Engineer: The target is a YhbY-family RNA-binding protein from Gammaproteobacteria: MLSKNQIRFLKAQAHHLHPVVLIGANGISEGVDREVNRALDSHELIKVKLGNIADDIQAEMIDHIAQTHHAEFVQKIGHIAVFYRRNAEQAKIVLPKD

The starting antibody Fv is: VH: QVQLQESGPGLVKPSETLSLTCTVSGFSVSLFSIHWVRQAPGKGLEWLGVIWGSGITHYNTPFTSRLTISVDTSKNQFSLKLSSVTAADTAVYYCARILERAFAHWGQGTLVTVSS VL: EIVLTQSPDFQSVTPKEKVTITCRASQSVSTYLHWYQQKPDQSPKLLIKHASTLESGIPSRFSGSGSGTDFTLTINSLEAEDAATYYCQQSRRQPWTFGQGTKLEIK

Computed backbone of the complex, before any changes:
């Protein structure tokens, strides 16, 4: 679980990132989940474009991704959600102390 | 606005398969998730699993070998099948929809009794 | 699995009094802790989401507080219709889990 300081740090790190996963009109699928998992393994901190859909659907997509991939939801900016998952074998991001 | 209604047989024999349907209205099932929760008589609530309208499922660990949750988007219906039932599976079964990870909408529940 | 332990299991209370129910999580759930009311032969009803946010249509005498592992549901002037069983529920990590329940009865 991330502290407030760690969330603030990750928001700053994510600022200039581009989305690496795009979710289409059909929403969550096995292919989307596989792509999210690979992106988290490769980058640890990723942006996912949720699409131009109702806010409650976006919230369910965010919850699905966080639960399925054991990822931390960092923030949502418009239709883009930011997630973090540490790669213990090839860690790339050093989180600040609490 | 959002409504959920469970249906199915009230009595199931041991070792058989329990089969329930959740009929929904007020939203399109293709882009939402539905959760199943049960409550044994006089007991607490137990989360069984979740399905998205796309068909992706996650099950609570004790049920992974016996539970199948499915969706028929053309009928706005979700289904639950629990195989090899015993008396321990006697419960009221609910389908529920979340909002912000909280169960904001519940069906009325349907009691299933497992008895010979 | 995250275990939620409620206290008390049962309480008999007088109308107009303040009631406090606690929920303790075996590990942190942040603010992903929700409260439900269930009356006999009815579905659970969401009262409080995310520890402290009152659900629309729920009377203001209900409030919630806490984060991490220790959470409280408060009823600030008990009404007769508040006789029910109350459950806490966490959605921080699957499997999602519920507390064992707290039954409130009116004297």

How does it sit?

Analyst: All structures and binding changes here are computed, and none is confirmed by measurement. Numbering runs sequentially along each chain. Heavy-chain F32 and W52 rest against a target helix, where heavy-chain S33 hydrogen-bonds to E60 and heavy-chain R97 and R101 form salt bridges with D56 and D63. Light-chain Q94 and W96 meet target Q67.

Engineer: Does the first step, heavy-chain I98→T + E100→D with light-chain T31→D + S91→G, bind better or worse?

Analyst: Worse; predicted binding drops. Heavy-chain I98 originally grazes target E60 and D63, and light-chain S91 grazes Q67. The variant cannot be placed reliably, so the cause is unclear.

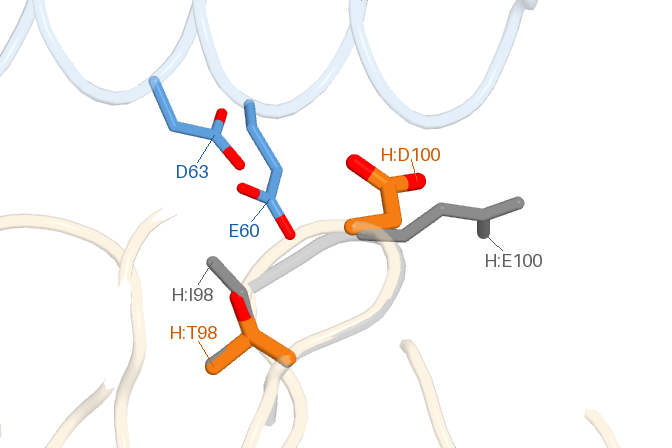
Heavy-chain I98→T + E100→D overlaid on the earlier pose near target E60 and D63, with old side chains gray, new ones orange and target residues blue. Here and below, any dashes link polar atoms that lie close in one sampled model; the text counts only contacts that most of the models share.

Engineer: Which direction does binding move with light-chain R92→S?

Analyst: Nowhere; the prediction stays flat. Serine gives up arginine's packing against target M1 and its salt bridge to E72, which suggests both are dispensable.

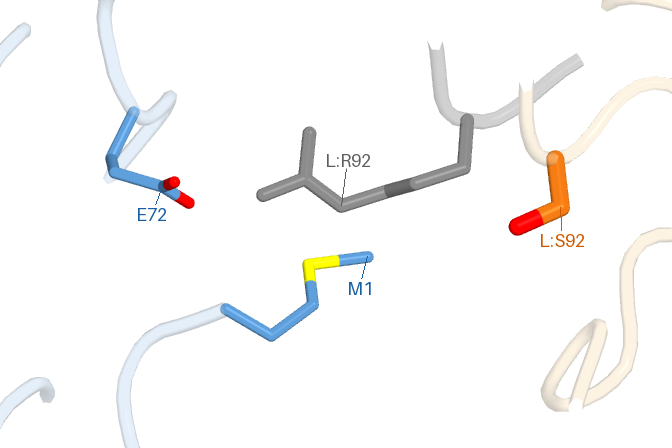
Light-chain R92→S beside target M1 and E72.

Engineer: How would heavy-chain L31→N + F32→M + I56→R + L99→V fare?

Analyst: Likely on par with the incumbent, our best design so far. The arginine pairs with target D33, but methionine loses phenylalanine's packing on target D56, I57 and E60, and asparagine only brushes I57. Gains and losses may cancel.

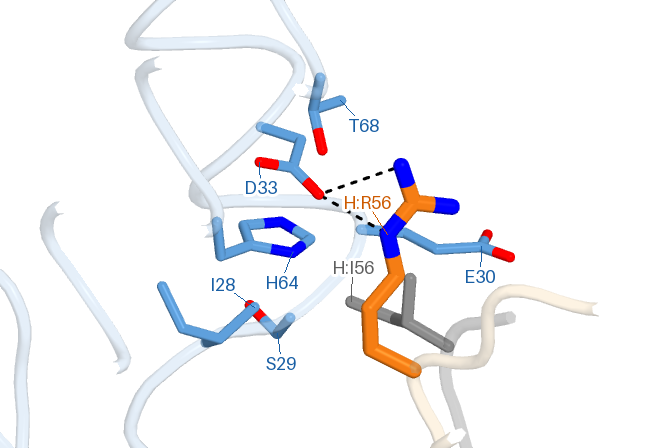
Heavy-chain I56→R among target I28, S29, E30, D33 and H64.

Engineer: What happens with heavy-chain S54→G + L99→V and light-chain R93→Y?

Analyst: Predicted binding is roughly unchanged. Glycine skims target I28 as serine does, valine loses a faint touch on target D56, and neither light-chain residue makes steady contact. These positions seem to contribute little here.

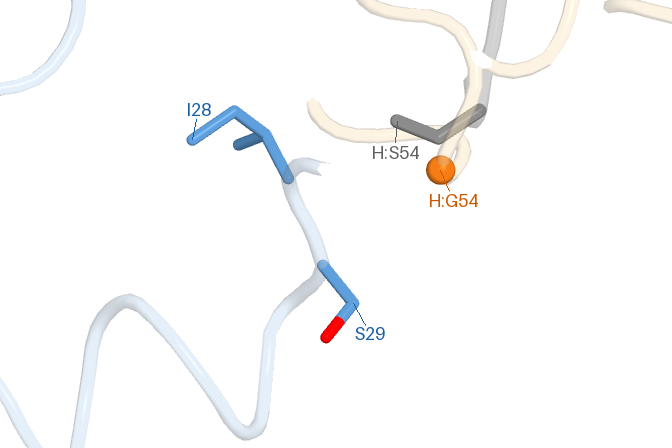
Heavy-chain S54→G near target I28 and S29.

Engineer: Does light-chain S91→G alone leave binding unchanged?

Analyst: Yes, about unchanged in the prediction. Serine's slight contact with target Q67 disappears. Heavy-chain F32 and S33 lose some hold on the helix, while heavy-chain I56 gains packing on target E30.

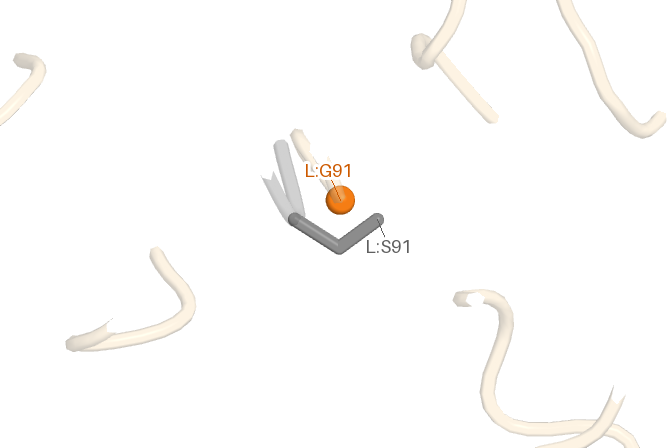
Light-chain S91→G, with the old binder overlaid on the new pose.

Engineer: What would you expect from heavy-chain L31→Y + W52→K + L99→N with light-chain Q94→H?

Analyst: Probably weaker binding, and no dependable pose emerges. Heavy-chain W52 normally lies across target E60, M61 and H64, a surface that flexible, charged lysine may cover poorly. The other substitutions could also be responsible.

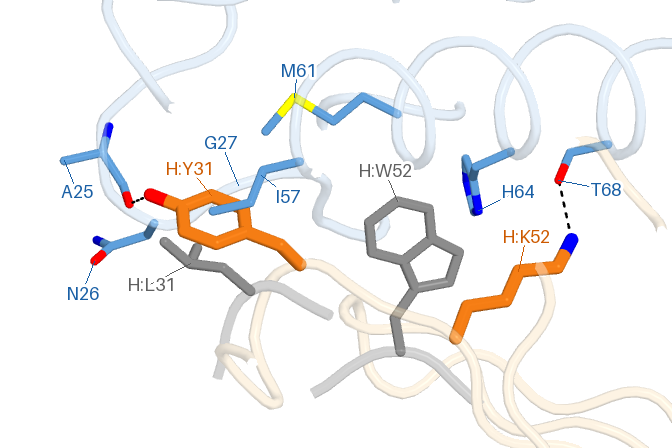
Heavy-chain L31→Y + W52→K near target N26, I57, M61 and H64.

Engineer: Is heavy-chain R97→M better or worse than the incumbent?

Analyst: Worse; modelled binding drops. Neutral methionine cannot reproduce arginine's salt bridge to target D56. With no trustworthy pose, I can't separate that loss from a broader effect on charge or loop shape.

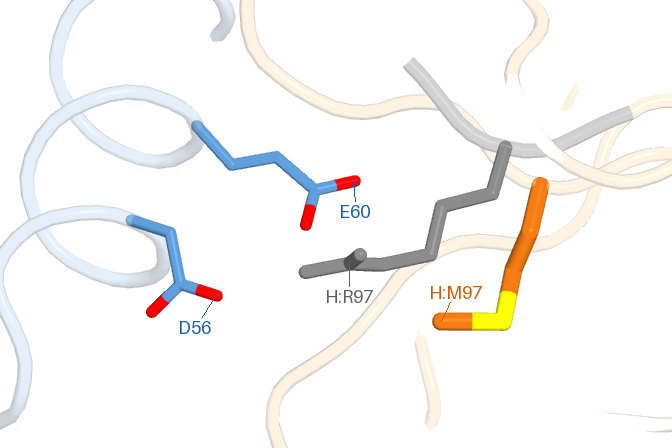
Heavy-chain R97→M beside target D56 and E60.

Engineer: Which way does binding move with heavy-chain I98→E?

Analyst: Downward, in the prediction. Isoleucine sits close to target E60 and D63, so another carboxylate plausibly meets repulsion. That is an inference, since the variant's placement is uncertain.

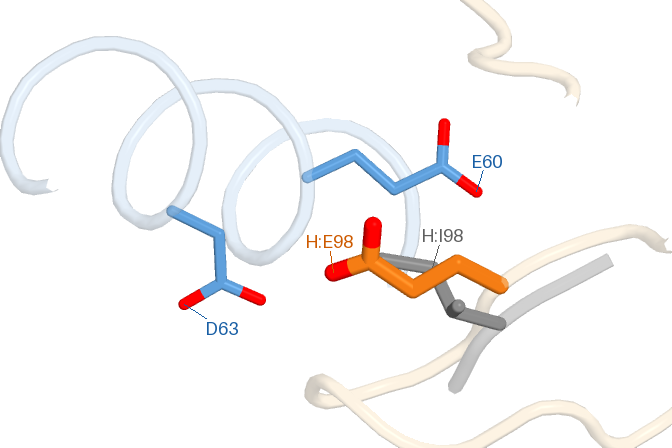
Heavy-chain I98→E beside target E60 and D63.

Engineer: Were the binder to carry heavy-chain H58→Q + I98→T and light-chain Q94→L, how would it fare?

Analyst: Likely better, and it becomes the incumbent. Leucine keeps the packing on target Q67 and adds a backbone hydrogen bond. Glutamine stays against target T68 without histidine's hydrogen bond, and threonine just grazes E60. Light-chain R93 gains a salt bridge to target E72, while heavy-chain R97 loses its bridge to D56. No single substitution can take the credit.

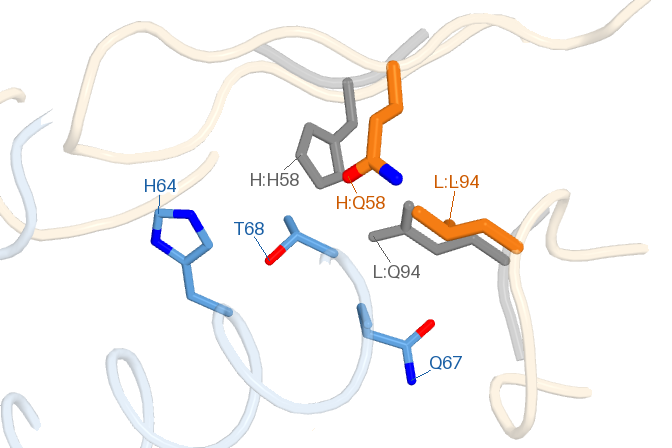
Heavy-chain H58→Q and light-chain Q94→L around target H64, Q67 and T68.

Engineer: What happens if we add heavy-chain I56→T + A104→I and light-chain T31→S + R92→S?

Analyst: Predicted binding improves, and all four carry forward. Light-chain S92 keeps the backbone hydrogen bond to target Q67 that arginine makes in the incumbent, though the E72 salt bridges go. Heavy-chain T56 touches more lightly than isoleucine, and the other two positions make no steady contact. Elsewhere, heavy-chain Q58, L99 and R101 gain contacts with target Q67, D56 and D63, so the set may seat the helix better.

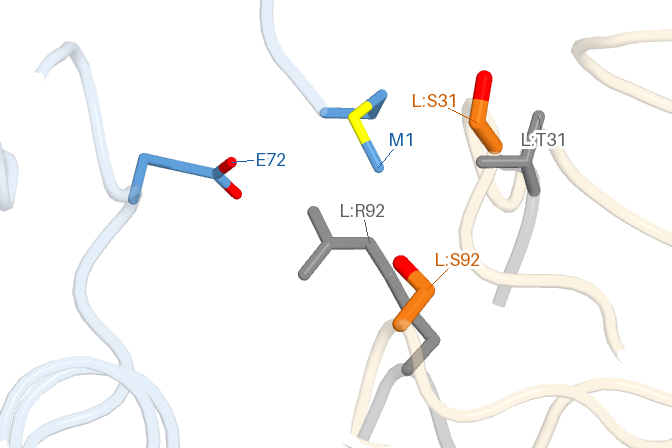
Light-chain R92→S + T31→S near target M1 and E72.

Engineer: Does heavy-chain S33→Y + W52→T with light-chain S28→F leave binding unchanged?

Analyst: No, predicted binding falls sharply, with no reliable pose. In the incumbent, heavy-chain S33 hydrogen-bonds to target E60, and heavy-chain W52 spans D63, H64, Q67 and T68. Crowding the first site and hollowing out the second could both hurt. Light-chain S28 only skims target M1.

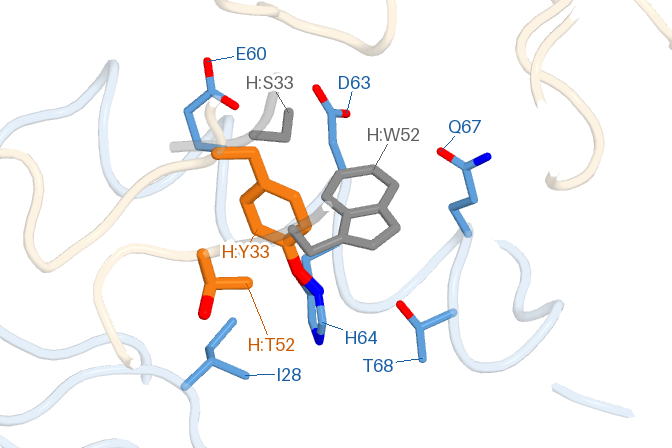
Heavy-chain S33→Y + W52→T facing target E60, D63, H64, Q67 and T68.

Engineer: What would you expect heavy-chain V29→P to do to binding?

Analyst: Probably nothing. Neither residue contacts the target steadily, although light-chain L94 loses its backbone hydrogen bond to target Q67. The incumbent stays.

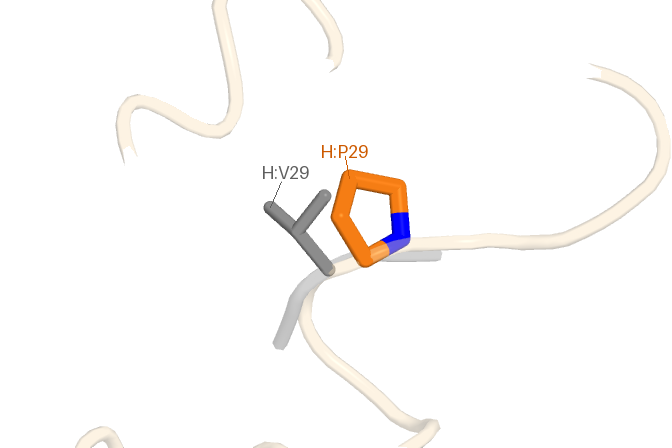
The site of heavy-chain V29→P.

Engineer: Does heavy-chain L31→F + F32→Y + S33→L + S54→R bind better or worse?

Analyst: Far worse, by prediction. The first three original residues fit against target N26, D56, I57 and E60. Every replacement is larger, and leucine lacks serine's hydroxyl for bonding to E60. Crowding is plausible, but there is no credible pose to identify a culprit.

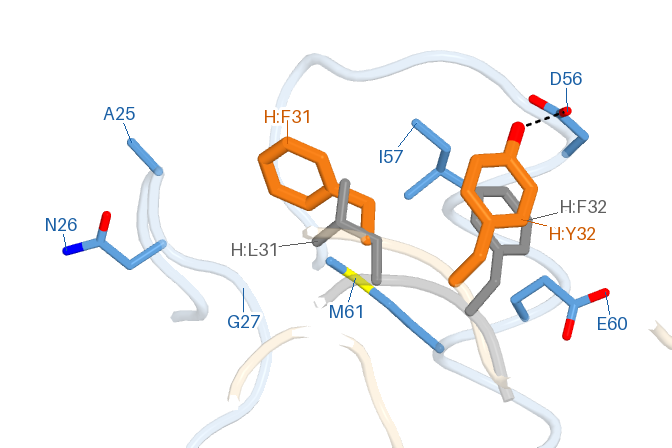
Heavy-chain L31→F + F32→Y near target N26, D56, I57 and E60.

Engineer: Which direction does binding move with light-chain S91→G on this incumbent?

Analyst: Upward, in the prediction, and the glycine is kept. Both residues merely brush target Q67, so contacts don't explain the gain. The same substitution is neutral in the starting design; perhaps glycine's flexibility helps only once its loop neighbours have changed.

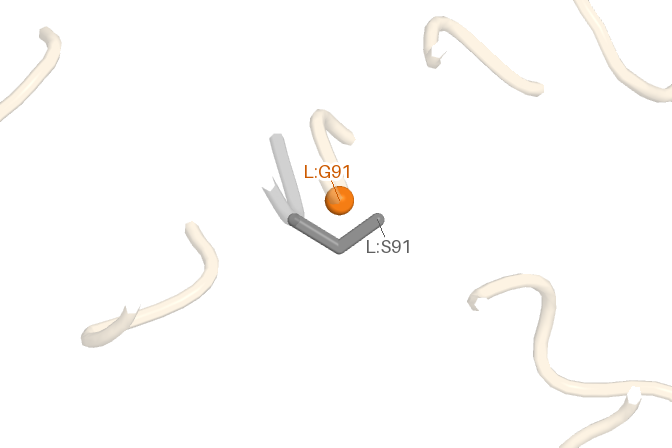
The site of light-chain S91→G.

Engineer: How would the binder fare with heavy-chain L31→K?

Analyst: Likely on par, so it isn't adopted. Lysine still lies against target I57, presumably through its hydrocarbon stem. Packing on target N26 is lost, as is that of heavy-chain W52 and Q58 on T68, at no evident cost.

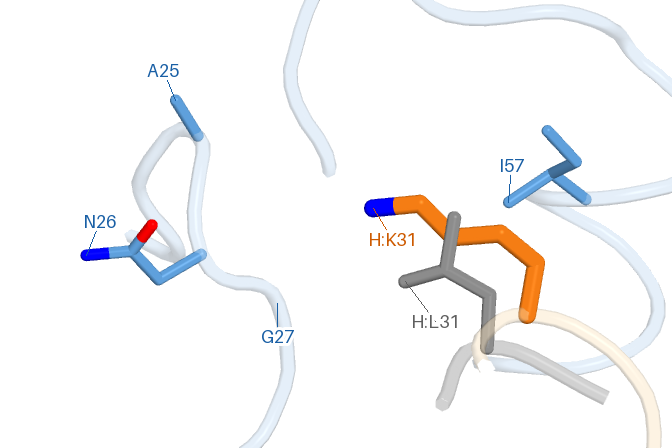
Heavy-chain L31→K near target A25, N26, G27 and I57.

Engineer: What happens if we go with light-chain G91→Y?

Analyst: Predicted binding gets much weaker. Tyrosine, like glycine, hardly reaches target Q67, but neighbouring light-chain S92 loses its backbone hydrogen bond to Q67 and leans on target M1. The bulky ring may push the loop out of position.

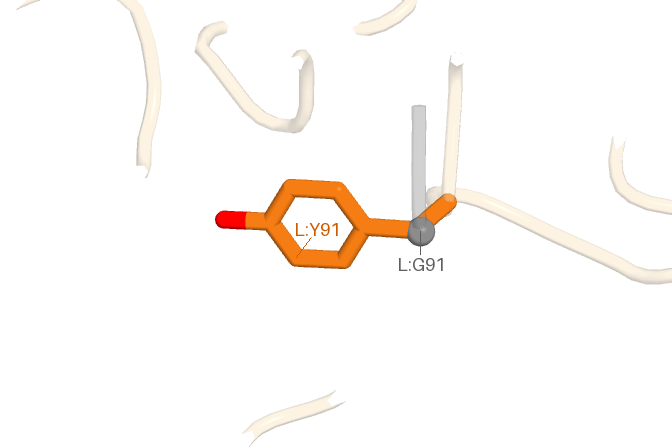
The site of light-chain G91→Y.

Engineer: Does heavy-chain S33→A + E100→N with light-chain S28→Y leave binding unchanged?

Analyst: Yes, essentially unchanged as modelled, so the incumbent stands. Alanine loses the side-chain hydrogen bond to target E60 but keeps the backbone one. Asparagine grazes target A59 and D63 as glutamate does, and tyrosine settles against M1. Serine's small size may matter more than its hydroxyl, unless the other substitutions compensate.

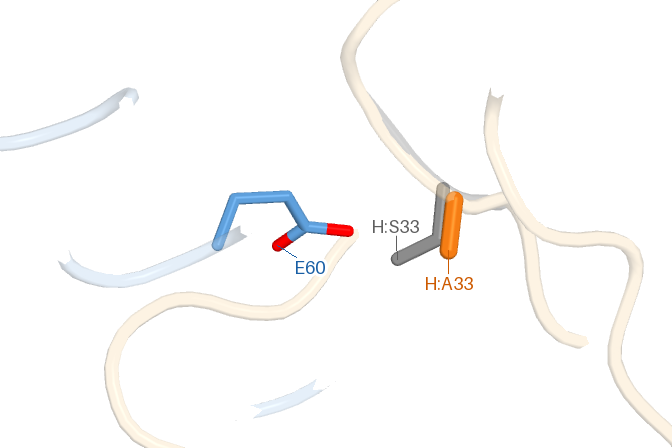
Heavy-chain S33→A beside target E60.

Engineer: Which design comes out best overall?

Analyst: This one, predicted to bind far better than the start, with moderate confidence in its interface: VH: QVQLQESGPGLVKPSETLSLTCTVSGFSVSLFSIHWVRQAPGKGLEWLGVIWGSGTTQYNTPFTSRLTISVDTSKNQFSLKLSSVTAADTAVYYCARTLERAFIHWGQGTLVTVSS VL: EIVLTQSPDFQSVTPKEKVTITCRASQSVSSYLHWYQQKPDQSPKLLIKHASTLESGIPSRFSGSGSGTDFTLTINSLEAEDAATYYCQQGSRLPWTFGQGTKLEIK

It carries heavy-chain I56→T + H58→Q + I98→T + A104→I and light-chain T31→S + S91→G + R92→S + Q94→L.

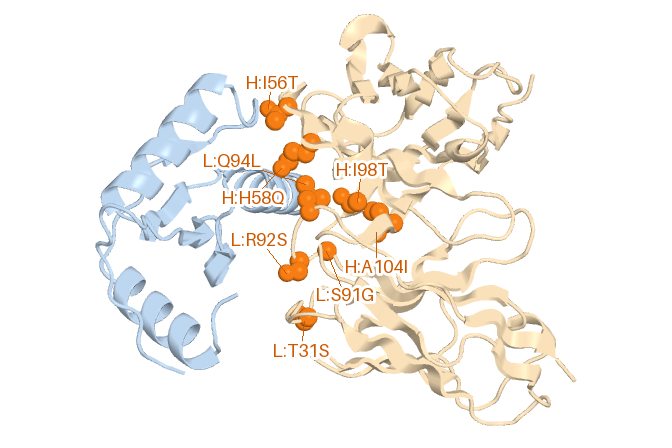
The whole final complex, with the target pale blue, the binder pale orange and side chains that differ from the start as orange spheres.

Engineer: So what does this target want from a binder?

Analyst: The predictions favor a close fit along the target helix from D56 to T68. Its acidic stretch suits positive partners, with heavy-chain R97 at D56 and heavy-chain R101 at D63 in the final model. Aromatic heavy-chain F32 and W52 supply broad packing, and a small residue at heavy-chain 33 offers its backbone to target E60. Target Q67 is held by heavy-chain Q58 and light-chain S92, L94 and W96, through backbone hydrogen bonds and nonpolar packing. In that setting, glycine is favored at light-chain 91.

The predictions argue against an acid at heavy-chain 98, losing arginine at heavy-chain 97, and a large ring at light-chain 91. Enlarging heavy-chain 33 or replacing heavy-chain W52 also looks risky, though that evidence comes only from combined substitutions. Salt bridges to target E72 appear optional.